Target, a Rieske domain-containing protein: MGGPGPGWIRLCDADILPGTTVEATLADEDLVVWRTAGGVPCVMDARCPHQWTHLAFEGVVDGEELLCLTHFWRFTTDGAGWKENADGRRDRKGDIGVRGCLEMDGTIWTRQPESQPDPSPDRSSDRSAGG

Starting nanobody (VHH), numbered sequentially along the chain: EVQLVESGGGVVQPGGSLRLSCAASGFTVSEEAMYWYRQAAGIERELIASILILGIINYVDSVKGRFTISRDNSENTMYLQMNSLRAEDTGLYYCAAQLKRRRQSRSYWGQGTLVTVSS

A model of the two together, with the target as the first chain:
Amino acid sequence: MGGPGPGWIRLCDADILPGTTVEATLADEDLVVWRTAGGVPCVMDARCPHQWTHLAFEGVVDGEELLCLTHFWRFTTDGAGWKENADGRRDRKGDIGVRGCLEMDGTIWTRQPESQPDPSPDRSSDRSAGG
Amino acid sequence: EVQLVESGGGVVQPGGSLRLSCAASGFTVSEEAMYWYRQAAGIERELIASILILGIINYVDSVKGRFTISRDNSENTMYLQMNSLRAEDTGLYYCAAQLKRRRQSRSYWGQGTLVTVSS
């Protein structure tokens, strides 16, 4: 109802520690909301593109990156995927989707996807995918 | 239910050392990422160290090389070893966790332990 204006939709409470992750769901999509160690919030697809790991549960924040614990892919806040090799070099990997993210009045807001023409009546995620 | 209890703060001279403890209950310290924050007077609470599930450790530059974070699963406790302390390290030190148990995750903080570095 309130919020930052047209095209923004409420996602979750902003009770998220710097350097941590939480689960969120939007229109049956699994999302992860996290903060960098510096406190900057970010909204991403929850599923690591490599093995479909749920990053709210199997991911951890390492400084300014989100680390997938399954195969140690790293994602910057713009969604770019990398893996650090044993010799310290980084290989470019698959990217993860990033959503709009705005924090206002104790709430995390995100952009409604443009390809979603109307809100259908749905089961509205009566159960989370995680857990 | 979930509790974090810090201890080990006190008064120390510059160049001295302290070891802070964060005793956890309601979850297992090795199963969640855990964090140390500090707050000096008039300043926002600052993340200074983290320890992740696989032992990945991060520090802010101002404490790197002087502070060491660790955990002991048998005592369900996280530690912060602080060496070469400086006056600017004075502040209230908090441990924290963000548990992701169900649909709605929650943050948890300890009450803090005071570290005073005085010349």
């Amino acid at each position: 109802m309130g919020g930052p204006g047209p095209g923004w939709i409420r996602l979750c409470d902003a009770d998220i520690l710097p350097g941590t992750t939480v689960e969120a769901t939007l229109a049956d999509e699994d999302l992860v909301v996290w903060r960098t160690a510096g406190g900057v919030p970010c909204v991403m697809d929850a599923r690591c593109p490599h093995q479909w790991t749920h990053l709210a549960f199997e991911g951890v924040v390492d400084g300014e990156e989100l680390l997938c614990l399954t195969h140690f892919w790293r994602f910057t806040t713009d969604g770019a995927g990398w893996k650090e090799n044993a010799d310290g070099r980084r290989d470019r990997k698959g990217d993860i989707g990033v959503r709009g993210c705005l924090e206002m009045d104790g709430t995390i807001w995100t952009r409604q996807p443009e390809s979603q023409p109307d809100p259908s009546p749905d089961r509205s995620s009566d159960r989370s995918a995680g857990g | 239910e979930v509790q974090l209890v810090e201890s080990g703060g006190g008064v120390v001279q510059p160049g001295g050392s302290l070891r802070l403890s964060c005793a956890a209950s309601g979850f297992t310290v090795s199963e969640e990422a855990m964090y140390w924050y500090r707050q000096a007077a008039g300043i926002e609470r600052e993340l200074i160290a983290s320890i992740l599930i696989l032992g990945i450790i991060n520090y802010v530059d101002s404490v790197k090389g002087r502070f060491t974070i660790s955990r002991d699963n048998s005592e369900n406790t996280m530690y912060l070893q602080m060496n070469s302390l400086r006056a600017e390290d004075t502040g209230l030190y908090y441990c924290a966790a963000q548990l992701k148990r169900r649909r709605q995750s929650r943050s948890y903080w300890g009450q803090g332990t005071l570290v005073t570095v005085s010349s």

All structures and binding effects described here were predicted rather than measured, and experiments might show something different.

## Step 1: Position 98

Gln98His ranked worse than the starting design. In the binder's CDR3, Gln98 had rested against target Thr20, whereas the histidine variant could not be placed reliably on the target. A rigid ring may have been a poor replacement for the flexible amide side chain. The starting design remained the current lead.

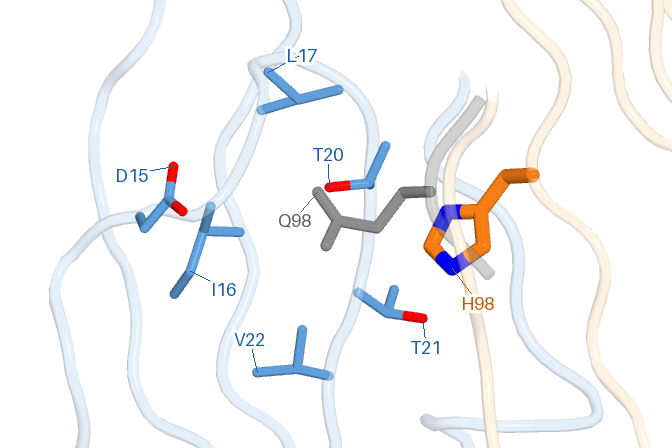
Gln98His near target Leu17, Thr20 and Val22, with the old side chain in gray, the new one in orange and target residues in blue. Throughout, dashed lines are the polar contacts of just the one model drawn; the text follows the consensus of the predictions, so the two can differ.

## Step 2: Positions 56 and 98

Ile56Val/Gln98Tyr was computed to be unfavorable and was dropped. Ile56 in CDR2 had packed against target Leu67, and Gln98 against target Thr20. No dependable binding arrangement emerged for the variant. Valine shortened a hydrophobic side chain while tyrosine put another ring at position 98, so either could have been responsible.

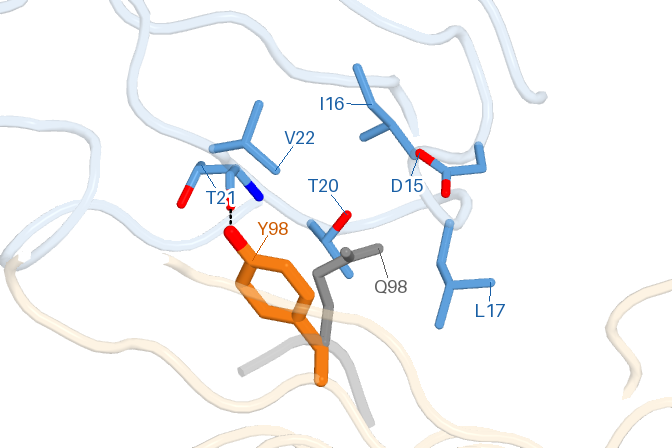
Gln98Tyr with target Asp15 to Leu17 and Thr20 to Val22.

## Step 3: Positions 58 and 98

Asn58Ser/Gln98Ile ranked worse than the current lead. Asn58 in CDR2 had hydrogen-bonded to target Asp62, which the shorter serine might not reach, although the variant's placement was too uncertain to tell. Histidine, tyrosine and isoleucine had now all appeared at position 98 in poorer designs. This suggested a preference for glutamine, but only histidine had been tested alone.

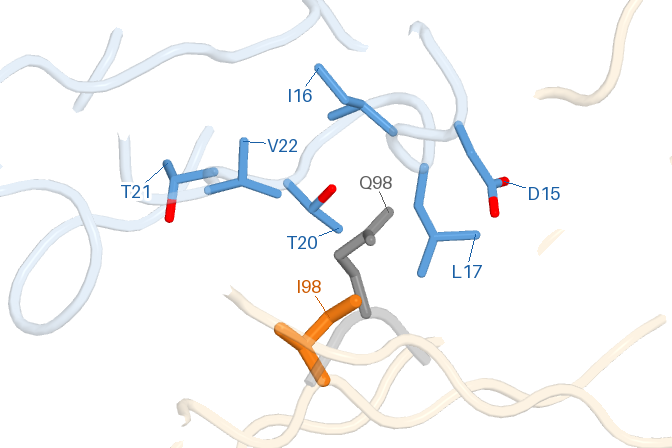
Gln98Ile beside target Asp15, Leu17, Thr20 and Val22.

## Step 4: Positions 96 and 100

The CDR3 pair Ala96Trp/Lys100Trp was computed to be unfavorable. Ala96 had made no steady contact, while Lys100 had lain against target Ala56 and Phe57. The variant yielded no trustworthy complex. One or both indole rings may have been too bulky for the loop, and neither was kept.

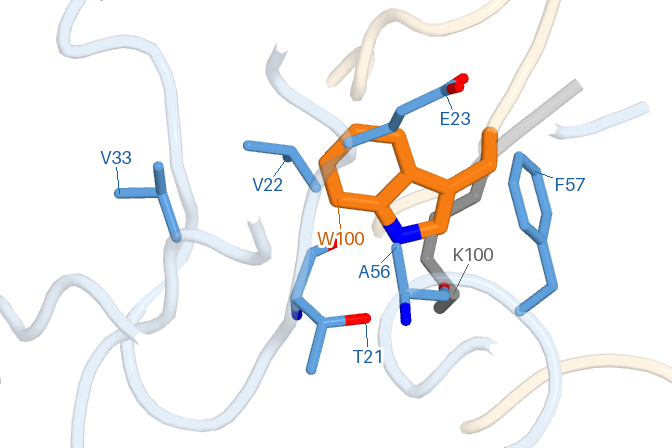
Lys100Trp overlaid on the earlier design's pose, near target Glu23, Ala56 and Phe57.

## Step 5: Positions 33 and 103

Ala33Val/Arg103Gly ranked about level with the current lead and was not adopted. Position 33 in CDR1 only grazed target Val60, whether as alanine or valine. In CDR3, the marginal contact of Arg103 with target Glu23 became a hydrogen bond from the Gly103 backbone. That bond brought no evident net benefit in this pair.

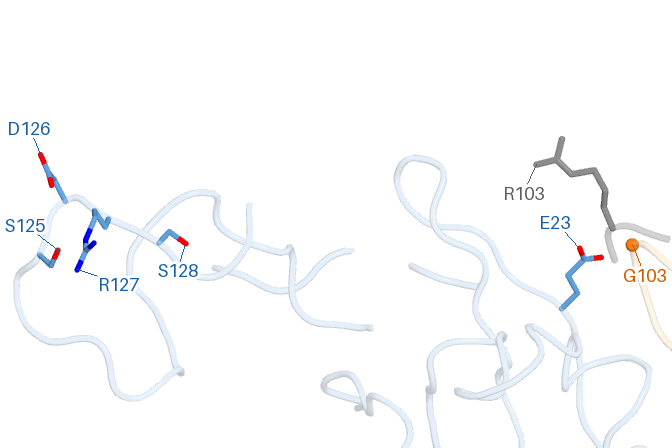
Arg103Gly with target Glu23 and Ser125 to Ser128.

## Step 6: Positions 105 and 107

With Ser105Ile/Ser107Arg, the design ranked worse. Both CDR3 serines had sat at the fringe of the interface, Ser105 brushing target Thr21 and Val22, and Ser107 brushing target Leu17. The variant's contacts could not be assigned with confidence. Larger side chains may have kept the loop from approaching the target, though the two effects could not be separated.

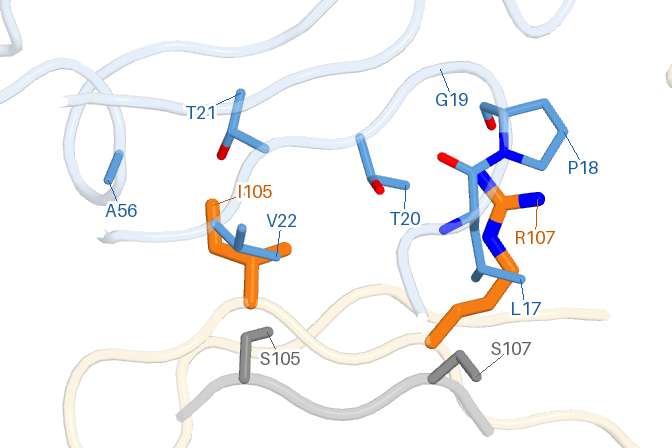
Ser105Ile/Ser107Arg superimposed on the earlier design's pose, with target Leu17, Thr21 and Val22.

## Step 7: Positions 102 and 103

Arg102Gly/Arg103Gly ranked far better and became the current lead. Arg102 had lacked a steady contact and Arg103 had only skimmed target Glu23. Neither glycine held a steady contact either, but the binder shifted on the target.

Binder Tyr35 gained packing against target Leu17, Leu47 against target Gly19, and Ile56 against target Leu69. In exchange, Leu54 left target Phe72, Lys100 left target Phe57, and Asn58 lost its hydrogen bond to target Asp62. Replacing adjacent bulky, positive residues with flexible glycines plausibly let CDR3 settle differently. Arg103Gly had been part of a neutral pair in step 5, so the gain may have needed Arg102Gly or both glycines together.

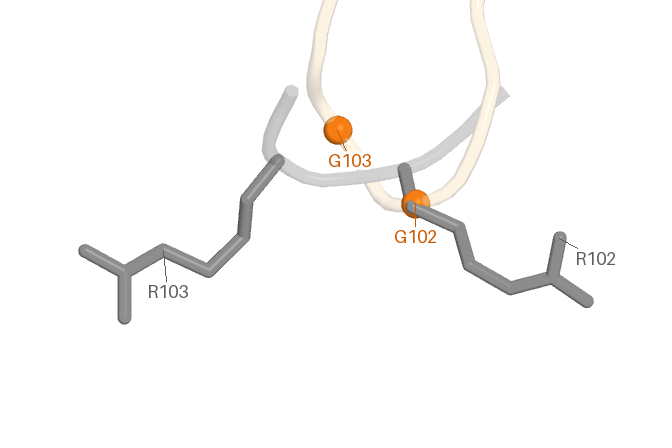
Arg102Gly/Arg103Gly with the old binder overlaid on the new pose and no target residue near enough to draw.

## Step 8: Position 32

Glu32Tyr was computed to be favorable and was carried forward. Neither residue at this CDR1 position touched the target steadily, so its own contacts did not explain the gain. Elsewhere, binder Lys100 acquired hydrogen bonds to the side chain and backbone of target Thr21, along with a backbone-to-backbone bond to target Glu23. Tyrosine may have supported CDR3 indirectly, or removing a negative charge may have suited this acidic target.

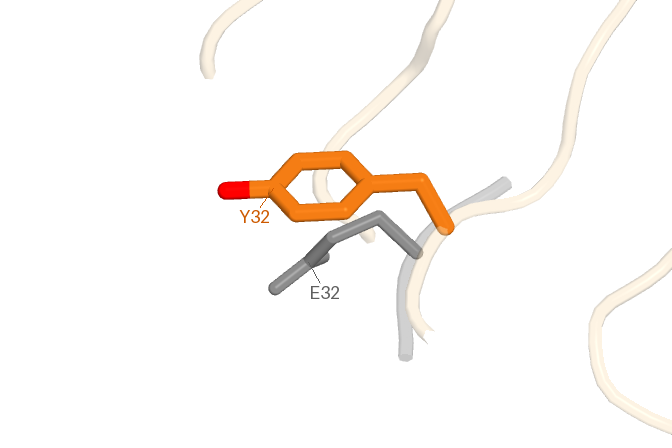
Glu32Tyr, with no target residue close enough to be shown.

## Step 9: Position 106

Arg106Lys was computed to be roughly neutral, leaving the current lead in place. Both residues made only glancing contact with target Asp15, and framework Tyr37 lost its packing against target Pro18. The substitution preserved the positive charge, and arginine's guanidinium group appeared to offer nothing special here.

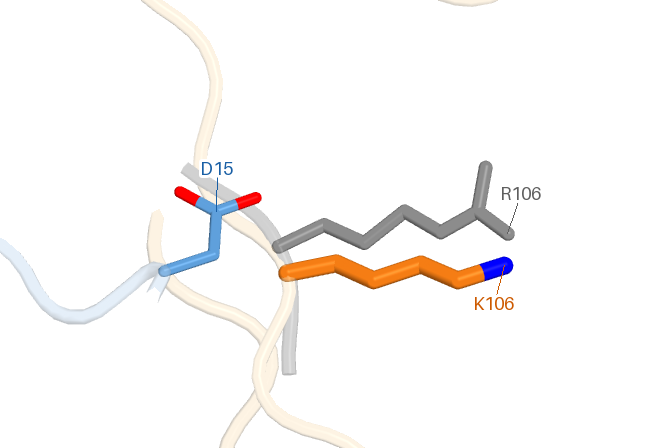
Arg106Lys next to target Asp15.

## Step 10: Position 107

Ser107Pro ranked far worse. In the current lead, Ser107 hydrogen-bonded to target Asp15 through both its backbone and its side chain, and packed against target Leu17. The proline variant had no well-defined position on the target. Proline lacks both a backbone NH and a hydroxyl and also restricts the chain's shape, which probably made it a poor partner for the aspartate.

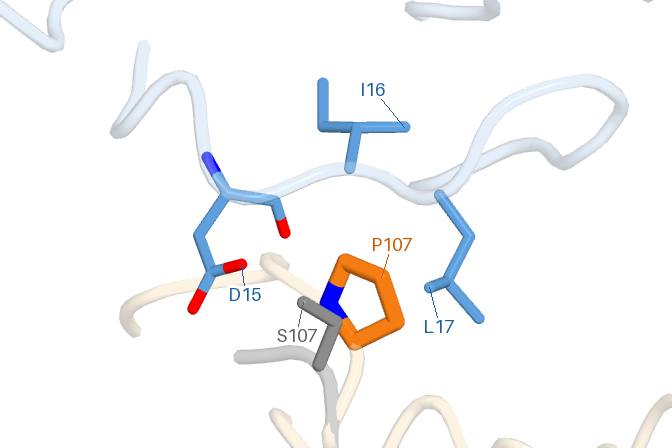
Ser107Pro placed on the earlier design's pose, beside target Asp15, Ile16 and Leu17.

## Step 11: Positions 100 and 107

Lys100Trp/Ser107Tyr was computed to be strongly unfavorable. Lys100 had hydrogen-bonded to target Thr21, Glu23 and Ala56, while Ser107 had engaged target Asp15 and Leu17. No reliable complex was predicted with the aromatic replacements. Large rings could have disrupted either polar attachment point, and the penalty could not be assigned to just one.

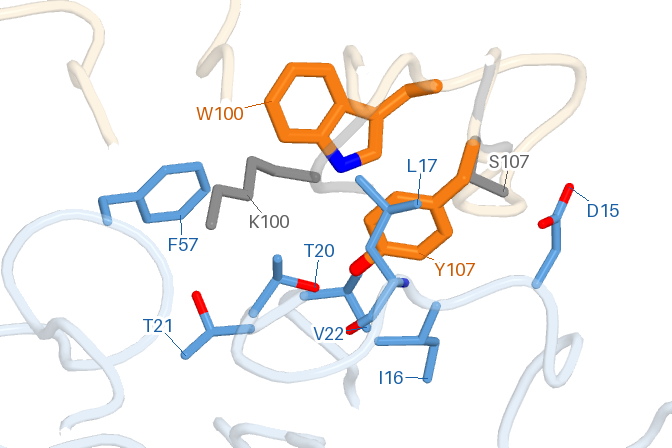
Lys100Trp/Ser107Tyr overlaid on the earlier design's pose, with target Asp15, Leu17, Thr21 and Phe57.

## Step 12: Positions 100 and 105

Lys100Asn/Ser105Ala ranked better, and both substitutions entered the current lead. Asn100 gave up lysine's bonds to target Thr21 and Ala56, instead packing against target Val22 and hydrogen-bonding to the backbone of target Glu23. Ser105 had bonded to the backbone of target Asp13 and touched Val22, whereas Ala105 simply rested against Asp13. Binder Tyr37 also lost contact with target Leu17.

The smaller side chains may have fitted this surface more comfortably despite the lost hydrogen bonds, but this step did not show which substitution mattered.

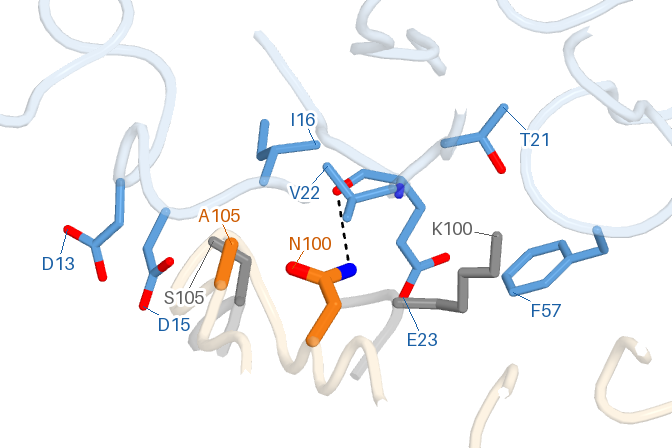
Lys100Asn/Ser105Ala among target Asp13, Thr21, Val22 and Glu23.

## Step 13: Positions 100 and 107 revisited

Asn100Lys/Ser107Pro ranked far worse than the current lead. Lys100 recovered its earlier bonds to target Thr21, Glu23 and Ala56 and also met target Phe57. Pro107 lay against target Asp15 and Leu17 but made none of serine's hydrogen bonds. Added packing of binder Tyr37 against target Leu17, and of Arg106 against target Asp15, did not compensate. Given its large penalty alone in step 10, proline was the likelier cause.

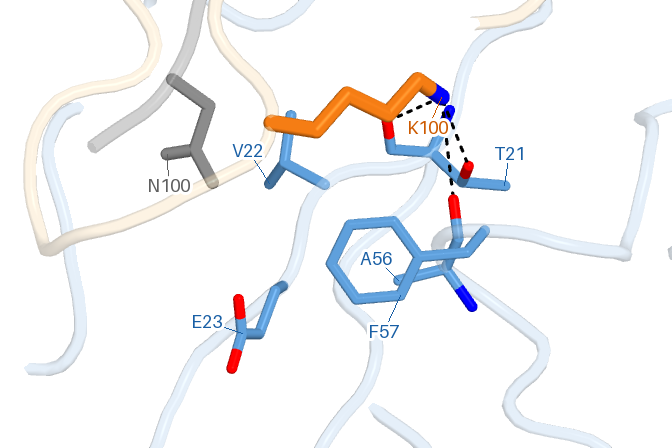
Asn100Lys with target Thr21, Val22, Glu23, Ala56 and Phe57.

## Step 14: Positions 58 and 96

Asn58Asp/Ala96Val was computed to be highly unfavorable. By this stage binder Asn58 packed against target Val60, and Ala96 against target Leu17. The variant's geometry was unresolved, leaving two plausible explanations. Aspartate could have been repelled by nearby target Asp62, or branched valine could have crowded Leu17. Crowding would also fit the poorer result with tryptophan at position 96, although that too came in a pair.

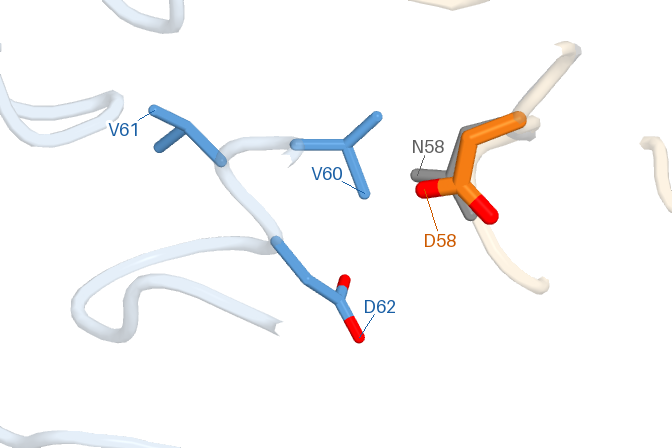
Asn58Asp near target Val60, Val61 and Asp62.

## Step 15: Positions 100 and 106

Asn100Lys/Arg106Lys ranked about the same as the current lead and was not retained. Lys100 traded asparagine's packing against target Val22 for bonds to target Thr21 and Ala56 and contact with Phe57, while bonding to Glu23 through its backbone. Position 106 still only grazed target Asp15. Binder Ala105 gained contact with target Val22, and Ile56 lost contact with target Glu58.

Since Arg106Lys alone had been neutral, lysine and asparagine appeared roughly interchangeable at position 100. That hinted, without isolating it, that Ser105Ala had contributed in step 12.

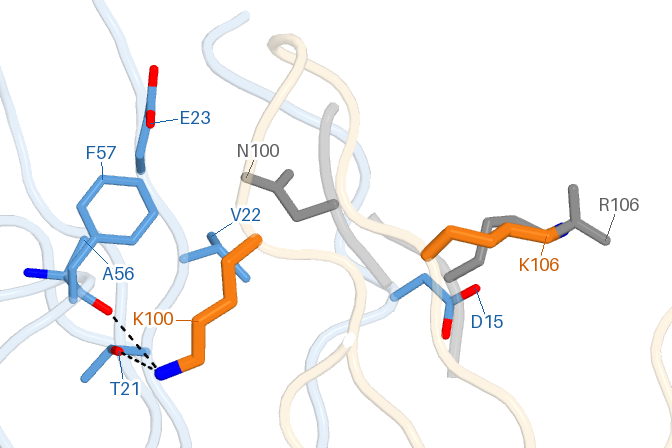
Asn100Lys/Arg106Lys with target Asp15, Thr21, Glu23, Ala56 and Phe57.

## Step 16: Positions 54 and 107

Leu54Asp/Ser107Asn ranked far worse. Leu54 in CDR2 had leaned on target Glu58, and Ser107 had held target Asp15 and Leu17. The variant could not be positioned convincingly. Aspartate beside a glutamate would be expected to cause repulsion, and the longer asparagine might not reproduce serine's bonding geometry. Either could have accounted for the decline.

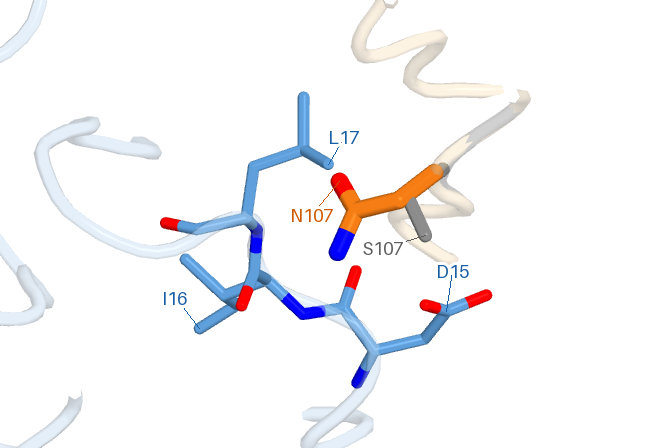
Ser107Asn superimposed on the earlier design's pose, near target Asp15, Ile16 and Leu17.

## Step 17: Positions 103 and 105

Gly103Val/Ala105Phe was computed to be strongly unfavorable. Gly103 had formed a backbone-to-backbone hydrogen bond with target Asp13, whereas Val103 made no lasting contact. Position 105 also left Asp13, with phenylalanine packing against target Cys12, Val22 and Glu23.

Binder Gln98 lost its bond to the backbone of target Asp15. Asn100 switched to bonding target Glu23 through its own backbone and gained a bond to target Ala56, while Arg101 reached target Phe57. The added bulk appeared to draw CDR3 away from Asp13 and Asp15, at a cost the new contacts did not repay.

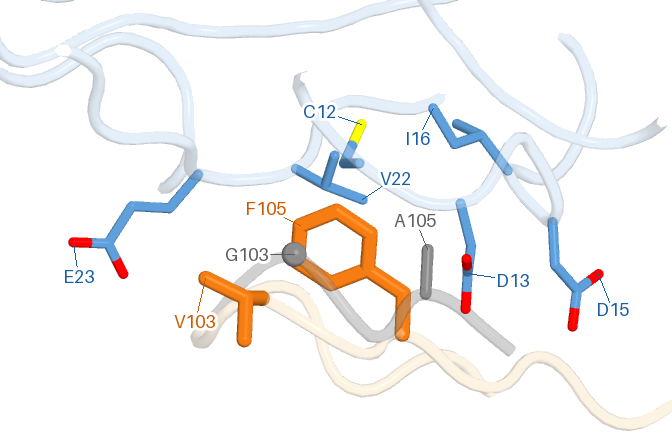
Gly103Val/Ala105Phe with target Cys12, Asp13, Asp15, Val22 and Glu23.

## The resulting design

The best design overall was the one from step 12: EVQLVESGGGVVQPGGSLRLSCAASGFTVSEYAMYWYRQAAGIERELIASILILGIINYVDSVKGRFTISRDNSENTMYLQMNSLRAEDTGLYYCAAQLNRGGQARSYWGQGTLVTVSS

It carried Glu32Tyr/Lys100Asn/Arg102Gly/Arg103Gly/Ser105Ala and ranked far better than the starting nanobody. Its interface was predicted with moderate confidence.

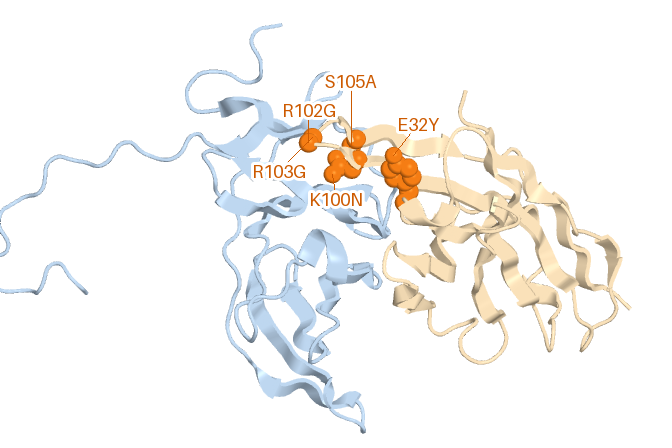
The whole final complex, with the target in pale blue, the binder in pale orange and side chains that differ from the start as orange spheres.

## What the predictions favored

The predictions favored a binder that surrounded target Leu17 and hydrogen-bonded to the chain on either side of it. Binder Tyr35, Ala96, Gln98, Ser107 and Trp109 all packed against that leucine. Gln98 also bonded to the backbone of target Asp15 and Leu17, Ser107 to Asp15, and Tyr37 to the backbone of Pro18, while Leu47 covered Gly19. Glutamine at 98 and a small hydrogen-bond donor at 107 looked especially worth preserving, since every variant that replaced either ranked lower.

Elsewhere in CDR3, the favored pattern was glycine at 102 and 103, alanine at 96 and 105, and either asparagine or lysine at 100 to engage target Glu23. Tyrosine was preferred to glutamate at 32, apparently for indirect reasons. In CDR2, uncharged Leu54, Ile56 and Asn58 covered the patch formed by target Glu58, Val60 and Leu69.

The clearest thing to avoid was proline at 107, followed by histidine at 98. Larger side chains at 96, 103, 105 or 107, tryptophan at 100, and aspartate at 54 or 58 also appeared only in poorer designs once introduced, though those warnings rested on paired substitutions.